# Nanobody variants against a HicB family antitoxin

The target is a bacterial HicB family antitoxin from a toxin-antitoxin system.

Target sequence: MLKYKEYIGNNIEYDAEGKIFTGEVLGLRTVLTFQGRTPEEVETSFKETIDLYIEMCKQDDVSPERPYSGKFNVRIPPELHREIALQASAEKMSINDWAIKAFEKAVQ

Starting nanobody, numbered sequentially along the chain: QLQLVESGGGLVQAGGSMRLSCAASGTLIPDVMGWHRQAPGKQRELVAKIFAEFTKYDDSVKGRFTISRDNTKNTVYLQMNSLKVEDTAVYYCAALVFNAKKEEYWGQGTQVTVSS

Predicted structure:
């Protein structure tokens, strides 16, 4: 796993046909990948990709997405959505707060 | 090693449309792809480039040209609408590979001629 400016690079795989390593930047909606034929090239590609991503965000006057921002979307069955809403209401909390408690319990 | 092959150029009337294609082949995967153009007697200038989902355009082509990329075919496209005589140039595909040397690759160019 690689780290640079709060970003994480992982899922590095070897493509034997191309004789190249490829990896991806984790935790972003924007798909960012990097590549190299040697460890040094992989690390350089990762850093250059992140630096360009930040630069492009700046040029578009948007904040770069931080990996693991705490926001993500899920698609769940409608019946489960209803049950979560009812339980959250019964406990006098938002669906979001209910989900935080459930996630905290699951990752213990 | 990366090889770039342009296609789609030719003659078109002012106000018309044209789509250029550039296929990249080889062992490297371009990080940035784009198009430059060179009109007679002028320096080569950036037209458009694409990085991931980000695009950048020269001011003279904004709203008329659209760059896109098909990563499954490793191909970049330039859709050119509302063409003007001033767009007449040789159009070059370019690619940049991020590594220790920041390798740049260029196609041989394709002529676009816009007649009035």
């Amino acid at each position: 796993m690689l780290k640079y400016k709060e970003y994480i690079g992982n899922n590095i795989e070897y493509d034997a046909e191309g004789k190249i390593f490829t990896g991806e930047v984790l935790g972003l909606r924007t798909v960012l990948t990097f590549q190299g034929r040697t460890p040094e090239e992989v690390e350089t590609s990762f850093k250059e990709t992140i630096d360009l991503y930040i630069e492009m965000c700046k040029q578009d006057d948007v904040s770069p997405e931080r990996p693991y921002s705490g926001k993500f979307n899920v698609r769940i069955p409608p019946e489960l959505h209803r049950e979560i809403a009812l339980q959250a209401s019964a406990e006098k909390m938002s669906i979001n707060d209910w989900a935080i408690k459930a996630f905290e319990k699951a990752v213990q | 090693q990366l090889q770039l092959v342009e296609s789609g150029g030719g003659l078109v009337q002012a106000g018309g449309s044209m789509r250029l294609s550039c296929a990249a082949s080889g062992t490297l995967i371009p990080d940035v792809m784009g198009w430059h153009r060179q009109a007679p007697g002028k320096q080569r200038e950036l037209v458009a480039k694409i990085f991931a989902e980000f695009t950048k355009y020269d001011d003279s082509v904004k709203g008329r040209f659209t760059i896109s990329r098909d990563n499954t075919k490793n191909t970049v496209y330039l859709q050119m609408n509302s063409l003007k005589v001033e767009d007449t140039a040789v159009y070059y595909c370019a690619a940049l590979v991020f590594n220790a040397k920041k390798e740049e690759y260029w196609g041989q160019g394709t002529q676009v001629t816009v007649s009035s």

All structures and outcomes here are computed predictions, and real binding may differ.

## Variant 1: N99→K

What happens when N99, in the binder's CDR3, becomes lysine?

Result: Predicted binding is essentially unchanged, so the starting design remains the running best. N99 rests against target E41, whereas the lysine lies near the like charge of target R37. Binder K102 loses its salt bridge to target E48, while binder F51 gains contact with target M56, which may offset the cost.

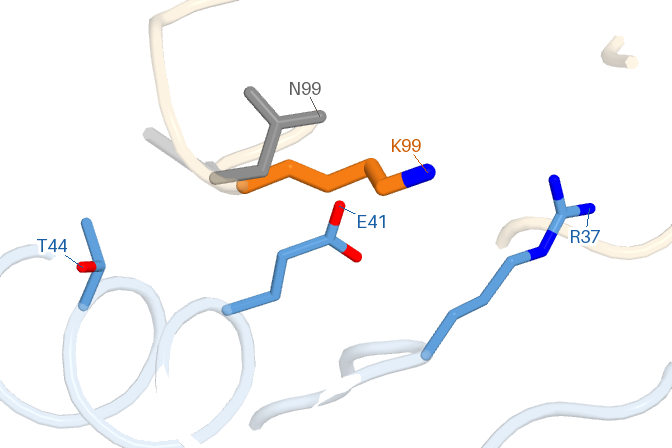
N99→K, with the old side chain in gray, the new one in orange, and target R37, E41 and T44 in blue. Throughout, dashed lines are the polar contacts of just the one model drawn; the text goes by what most predictions agree on, which may be fewer bonds.

## Variant 2: T27→H

How does the binder fare with histidine in place of T27 in CDR1?

Result: The substitution is predicted to be tolerated, without benefit, and is not kept. T27 only grazes target G18 and I20, while the larger histidine settles against target E17 and G18. Next door, binder L28 loses contact with target R37.

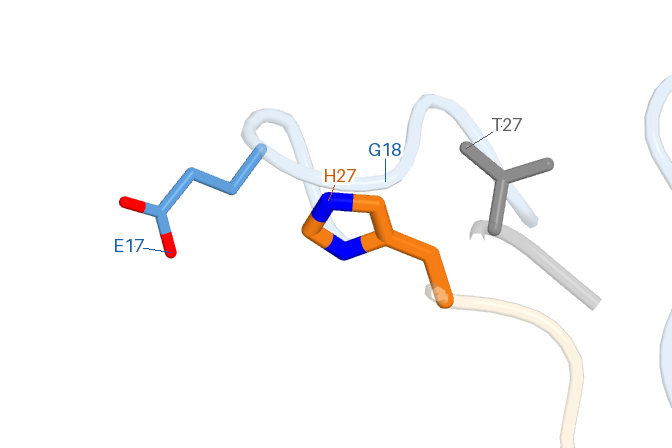
T27→H beside target E17 and G18.

## Variant 3: T27→Q/D31→N

What follows from placing amide side chains at these two CDR1 positions?

Result: Computed binding stays about level, and the starting design is retained. Q27 leans on target G18. Binder D31 has little contact with the target, but N31, which can donate hydrogen bonds, forms them with target T49 and the backbone of target T33. Elsewhere, binder E53 gains a hydrogen bond to target T30 and binder K102 loses its salt bridge. New hydrogen bonds need not add up to a net gain.

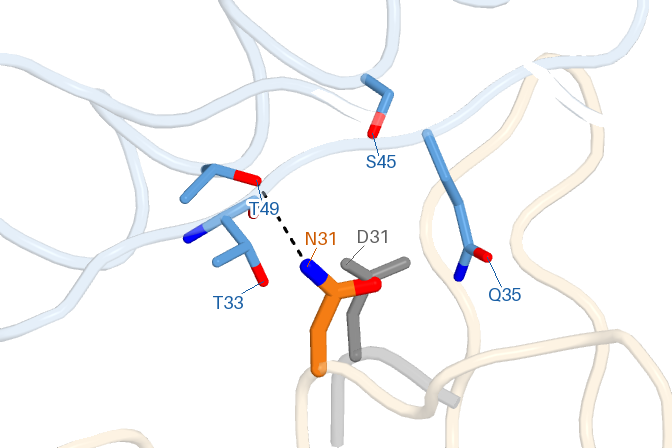
D31→N with target T33, Q35, S45 and T49.

## Variant 4: P30→Q

What is the effect of exchanging the CDR1 proline for glutamine?

Result: Predicted binding is about the same, and the running best keeps its proline. P30 merely brushes target Q35, and glutamine finds no lasting partner. Binder I29 gains contact with target T22 as binder L28 leaves target R37. The rigid proline ring appears dispensable.

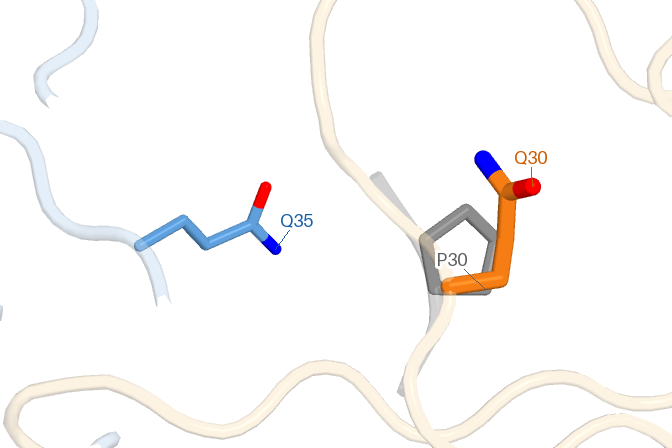
P30→Q near target Q35.

## Variant 5: F51→I/N99→K

How does isoleucine at CDR2 position 51 work together with lysine at CDR3 position 99?

Result: This variant is predicted to bind far more weakly and is dropped. In the running best, F51 nestles among target L32, T49, L52 and Y53, a largely hydrophobic patch. The variant cannot be placed reliably on the target, so its contacts are unknown. Since N99→K alone is tolerated, the likely cause is the exchange of a broad aromatic ring for a smaller, branched side chain.

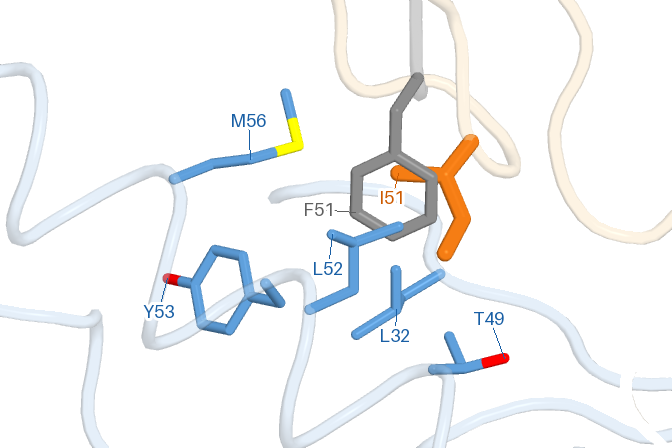
F51→I with target L32, T49, L52, Y53 and M56.

## Variant 6: D31→Y/F51→L

What if CDR1 takes a tyrosine at 31 while CDR2 takes a leucine at 51?

Result: Computed binding goes down sharply, and neither substitution is kept. No dependable binding arrangement emerges. Leucine may fill the hydrophobic patch less well than F51, or tyrosine may be too bulky where D31 skims target T33, Q35, S45 and T49. This pair cannot separate the two possibilities.

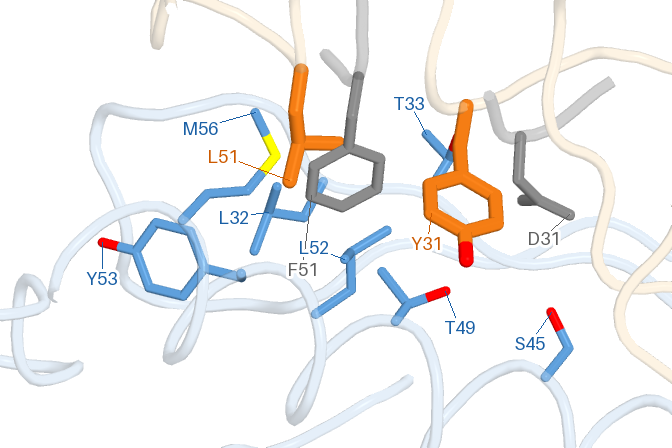
D31→Y/F51→L with target L32, T33, S45, T49, L52, Y53 and M56.

## Variant 7: F98→M

How does the binder respond when F98 in CDR3 becomes methionine?

Result: It is predicted to bind more tightly, and this variant becomes the running best. F98 lies against target S45, E48, T49 and L52, along a helix. M98 keeps the contacts with E48 and L52 and adds a backbone hydrogen bond to S45. A slimmer, flexible side chain plausibly lets the loop sit more comfortably on the helix.

Other binder residues adjust too: F51 reaches target M56, E53 hydrogen-bonds to target T30, and A100 meets target T44. Binder L28 and N99 give up their contacts with target R37 and E41, respectively.

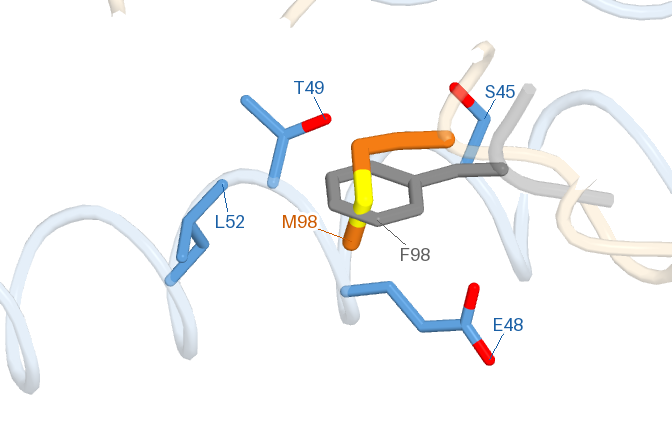
F98→M against target S45, E48, T49 and L52.

## Variant 8: F51→E

What does glutamate do in place of F51 in CDR2?

Result: The substitution is predicted to be severely damaging, and F51 stays. In the running best, its ring contacts target L32, L52, Y53 and M56, whereas the glutamate variant has no trustworthy placement. Burying a carboxylate among these residues would strip away its water without supplying a countercharge, which probably explains the loss.

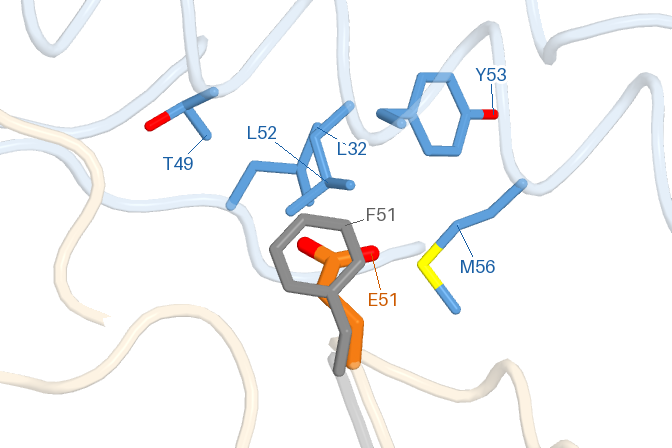
F51→E with target L32, T49, L52, Y53 and M56.

## Variant 9: F54→L/K102→G

What comes of pairing leucine at CDR2 position 54 with glycine at CDR3 position 102?

Result: Predicted binding is reduced, so the running best stands. L54 touches the same target residues as F54, namely Y53, M56 and C57, though it has less surface to offer. G102 cannot make the salt bridge that K102 forms with target E48. Either change could be responsible, and a new contact between binder A100 and target E41 does not compensate.

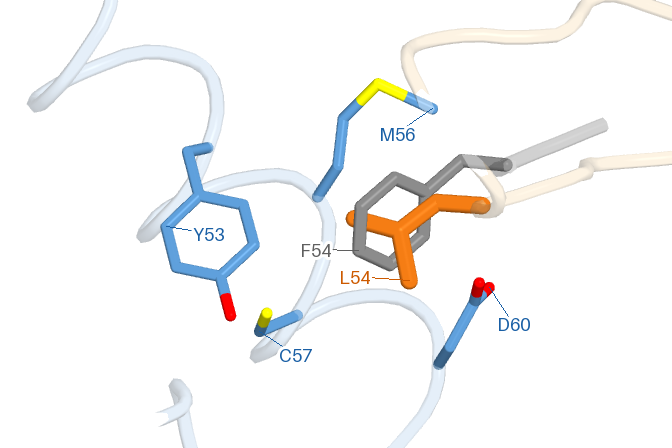
F54→L with target Y53, M56, C57 and D60.

## Variant 10: F54→V

How does valine at CDR2 position 54 perform as a single substitution?

Result: The variant is predicted to bind worse and is set aside. Valine still reaches target Y53, M56 and C57. Binder K49 and A52 gain contacts with the same helix, but binder E53 loses its hydrogen bond to target T30. The phenyl ring probably covers this surface more fully, even though both side chains have the same neighbors.

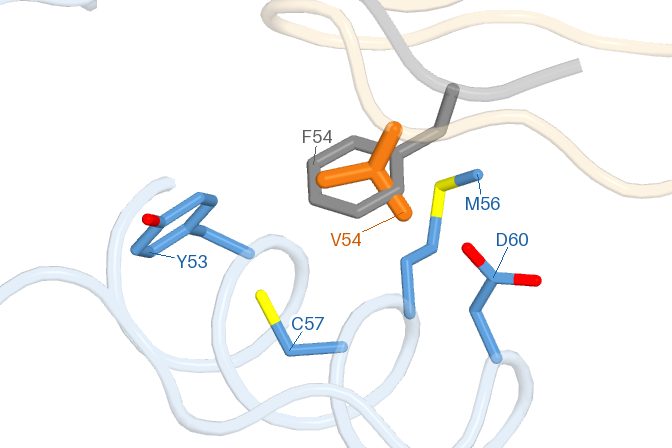
F54→V with target Y53, M56, C57 and D60.

## Variant 11: A100→G

What happens when A100 in CDR3 becomes glycine?

Result: Computed binding goes up, and G100 joins M98 in the running best. A100 presses against target T44, while glycine only skims target Q35, E41, T44 and S45. The gains appear nearby: binder M98 now contacts target T49 and binder N99 contacts target Q35, although the salt bridge from binder K102 to target E48 is lost. Glycine's small size or backbone freedom may let the surrounding loop fit better.

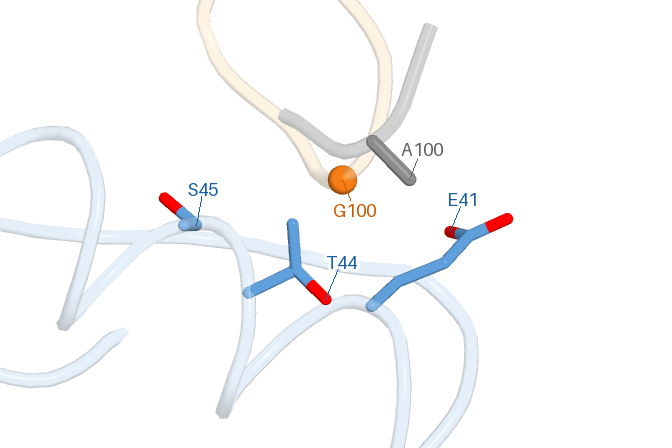
A100→G beside target E41, T44 and S45.

## Variant 12: L28→F/M98→L

What is the effect of phenylalanine at CDR1 position 28 combined with leucine at CDR3 position 98?

Result: Predicted binding is improved, and the running best now carries F28, L98 and G100. L28 makes only glancing contact with target I20 and Q35, whereas F28 spreads across target I20, Q35, G36 and R37. A flat ring plausibly suits this surface, where G36 has no side chain in the way.

L98 preserves methionine's backbone hydrogen bond to target S45 and its contacts with target E48, T49 and L52. Binder T27 also settles against target I20, and binder K102 against target E48. The contacts point toward F28, but neither substitution is tested alone, so the gain belongs to the pair.

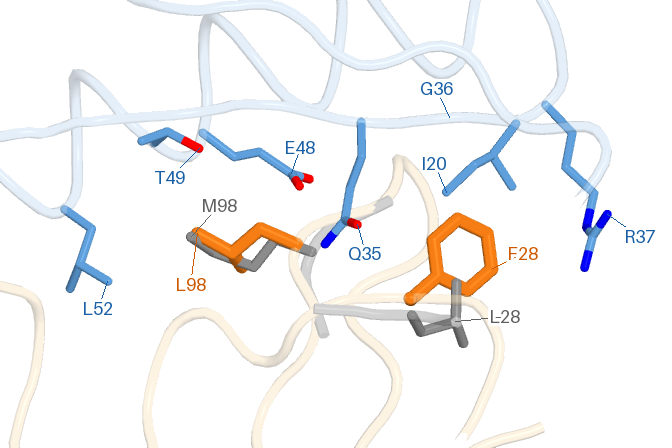
L28→F/M98→L with target I20, Q35, G36, R37, E48, T49 and L52.

## Variant 13: F28→K

How does the binder fare with lysine at position 28 of CDR1?

Result: It is predicted to bind much more weakly, and F28 is retained. The ring's contacts with target I20, Q35, G36 and R37 give way to a positive charge near that same arginine. Binder T27 also parts from target I20, and binder L98 from target T49 and L52. Lost packing and charge repulsion probably both contribute.

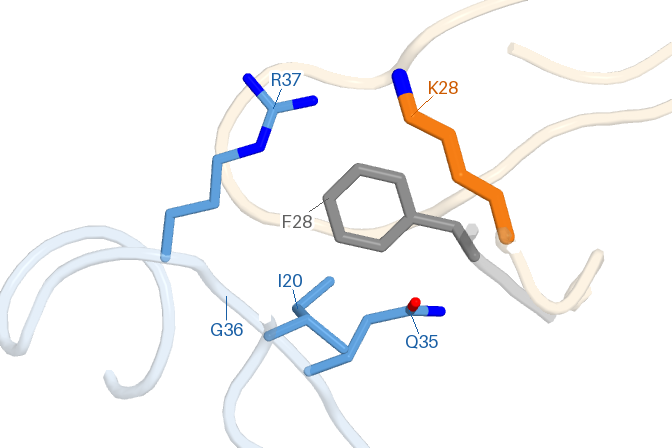
F28→K with target I20, Q35, G36 and R37.

## Variant 14: D31→N/K102→G

What follows when asparagine at CDR1 position 31 accompanies glycine at CDR3 position 102?

Result: Computed binding goes down, and the pair is not carried forward. N31 hydrogen-bonds to the backbone of target T33, and binder K56 gains contacts with target M56 and Q59 plus a salt bridge to target D60. However, G102 loses the lysine's contact with target E48. D31→N is tolerated in variant 3 and K102→G also appears in the weaker variant 9, so suspicion falls on the glycine, though no variant isolates it.

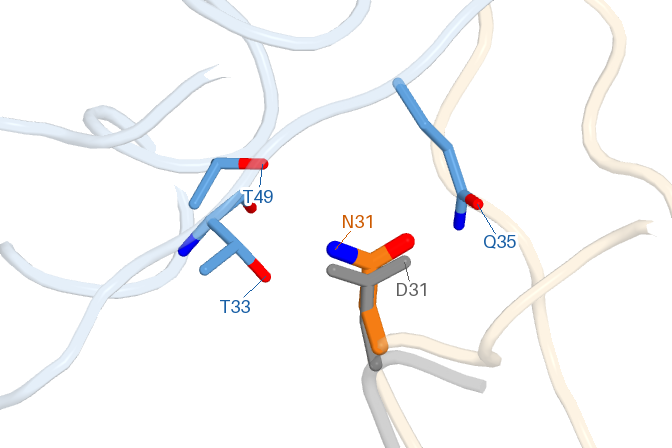
D31→N near target T33, Q35 and T49.

## Variant 15: G100→H

What does histidine do at position 100 of CDR3?

Result: Predicted binding is greatly reduced, so glycine stays. G100 lightly touches target E41, T44, S45 and E48. Histidine lies against E41, and binder K101 loses its salt bridge to that residue. Together with the alanine comparison, this suggests that a side chain here hinders the loop's fit against the helix, even when it makes a contact of its own.

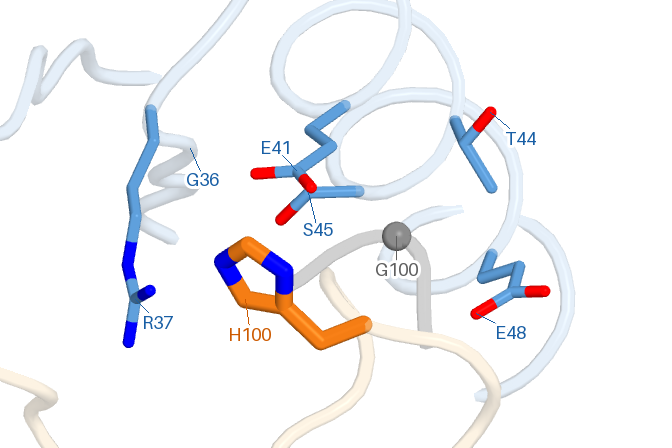
G100→H with target G36, R37, E41, T44, S45 and E48.

## Variant 16: F28→S/L98→K

What if CDR1 position 28 becomes serine and CDR3 position 98 becomes lysine?

Result: The combination is predicted to be highly damaging and is discarded. Serine retains only a faint contact with target Q35 from the surface that F28 covers. K98 keeps the backbone hydrogen bond to target S45 and touches target E48 and L52, but no longer T49. Binder K101 also ends up near the like charge of target R37. Both losing the ring and placing a charge beside hydrophobic L52 could matter.

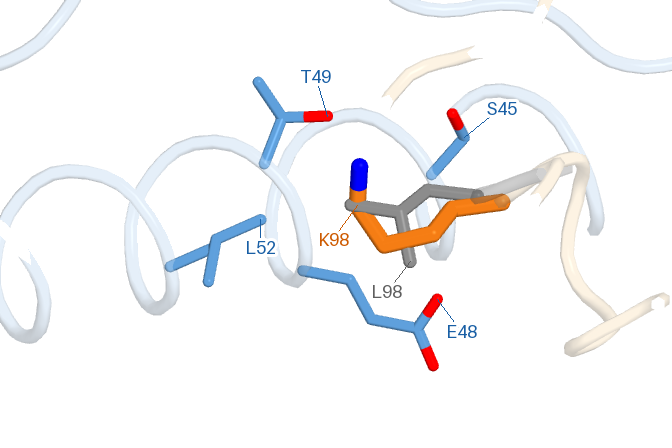
L98→K against target S45, E48, T49 and L52.

## Variant 17: T27→Y/F28→R

How do tyrosine and arginine perform at these adjacent CDR1 positions?

Result: The variant is predicted to bind far worse, leaving the running best in place. T27 sits against target G18 and I20, while Y27 scarcely reaches G18. R28 holds on to target I20 and Q35 but loses G36 and R37, perhaps because the two arginines repel. Binder N99 and G100 gain backbone hydrogen bonds to target E48, but binder E53 loses its hydrogen bond to target T30, and binder K101 its salt bridge to target E41.

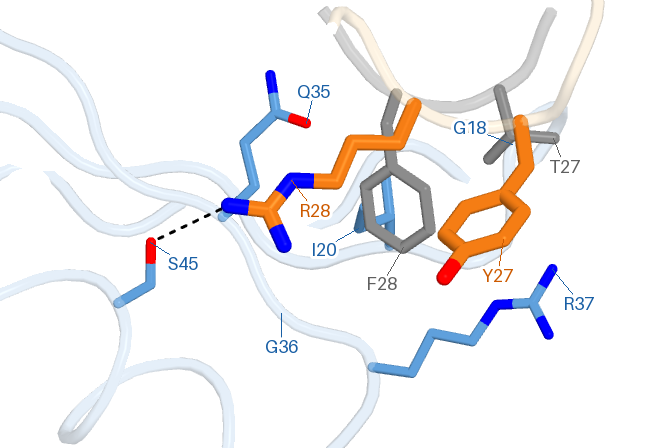
T27→Y/F28→R with target G18, I20, Q35, G36, R37 and S45.

## Variant 18: F28→V/F51→R

What comes of valine at CDR1 position 28 together with arginine at CDR2 position 51?

Result: Predicted binding is reduced, and neither substitution is kept. The binder adopts a different pose, in which V28 has no stable target contact and R51 lies against target T30, instead of the L32, L52, Y53 and M56 patch that F51 occupies. Removing both rings may leave too little to hold the original arrangement, but the shift makes individual effects hard to assign.

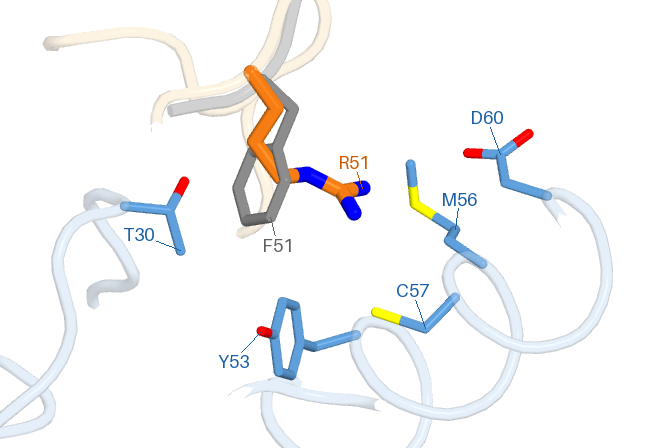
F51→R, with the old binder laid onto the new pose, beside target T30, Y53, M56, C57 and D60.

## The overall best: L28→F/F98→L/A100→G

Variant 12 is the best of the series and is predicted to bind far more tightly than the starting design, with a confidently modelled interface.

Final sequence: QLQLVESGGGLVQAGGSMRLSCAASGTFIPDVMGWHRQAPGKQRELVAKIFAEFTKYDDSVKGRFTISRDNTKNTVYLQMNSLKVEDTAVYYCAALVLNGKKEEYWGQGTQVTVSS

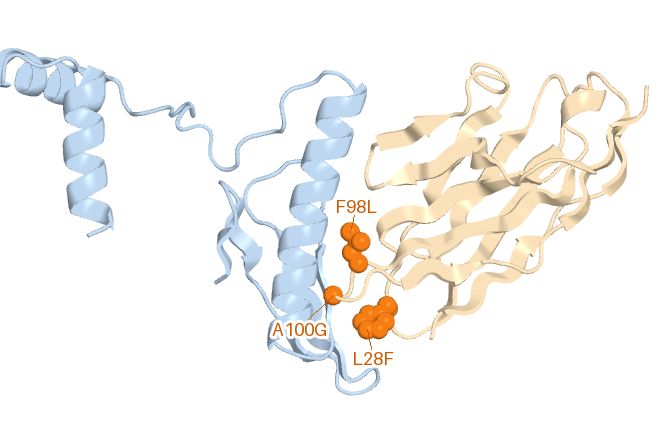
The whole final complex, with the target in pale blue, the binder in pale orange and the side chains that differ from the start as orange spheres.

## What this target wants from a binder

The predictions favor phenylalanine at three binder positions. F28 covers target I20, Q35, G36 and R37; F51 occupies the patch formed by target L32, L52, Y53 and M56; and F54 lies over target Y53, M56 and C57.

In CDR3, they favor a nonaromatic hydrophobic residue at 98, leucine or methionine, which contacts target E48, T49 and L52 while its backbone bonds to target S45. Glycine is preferred at 100. Binder K101 and K102 complement the acidic target residues E41 and E48. Supporting hydrogen bonds link binder Q1 to target R37, the binder I29 backbone to target Q35, and binder E53 to target T30.

Binder positions 27, 30, 31 and 99 accept some polar replacements in the starting design, with no predicted gain. The predictions argue against smaller or charged residues in place of the three rings, especially a positive charge at 28 beside target R37. They also disfavor bulk at 100 and, less certainly, removal of the K102 side chain.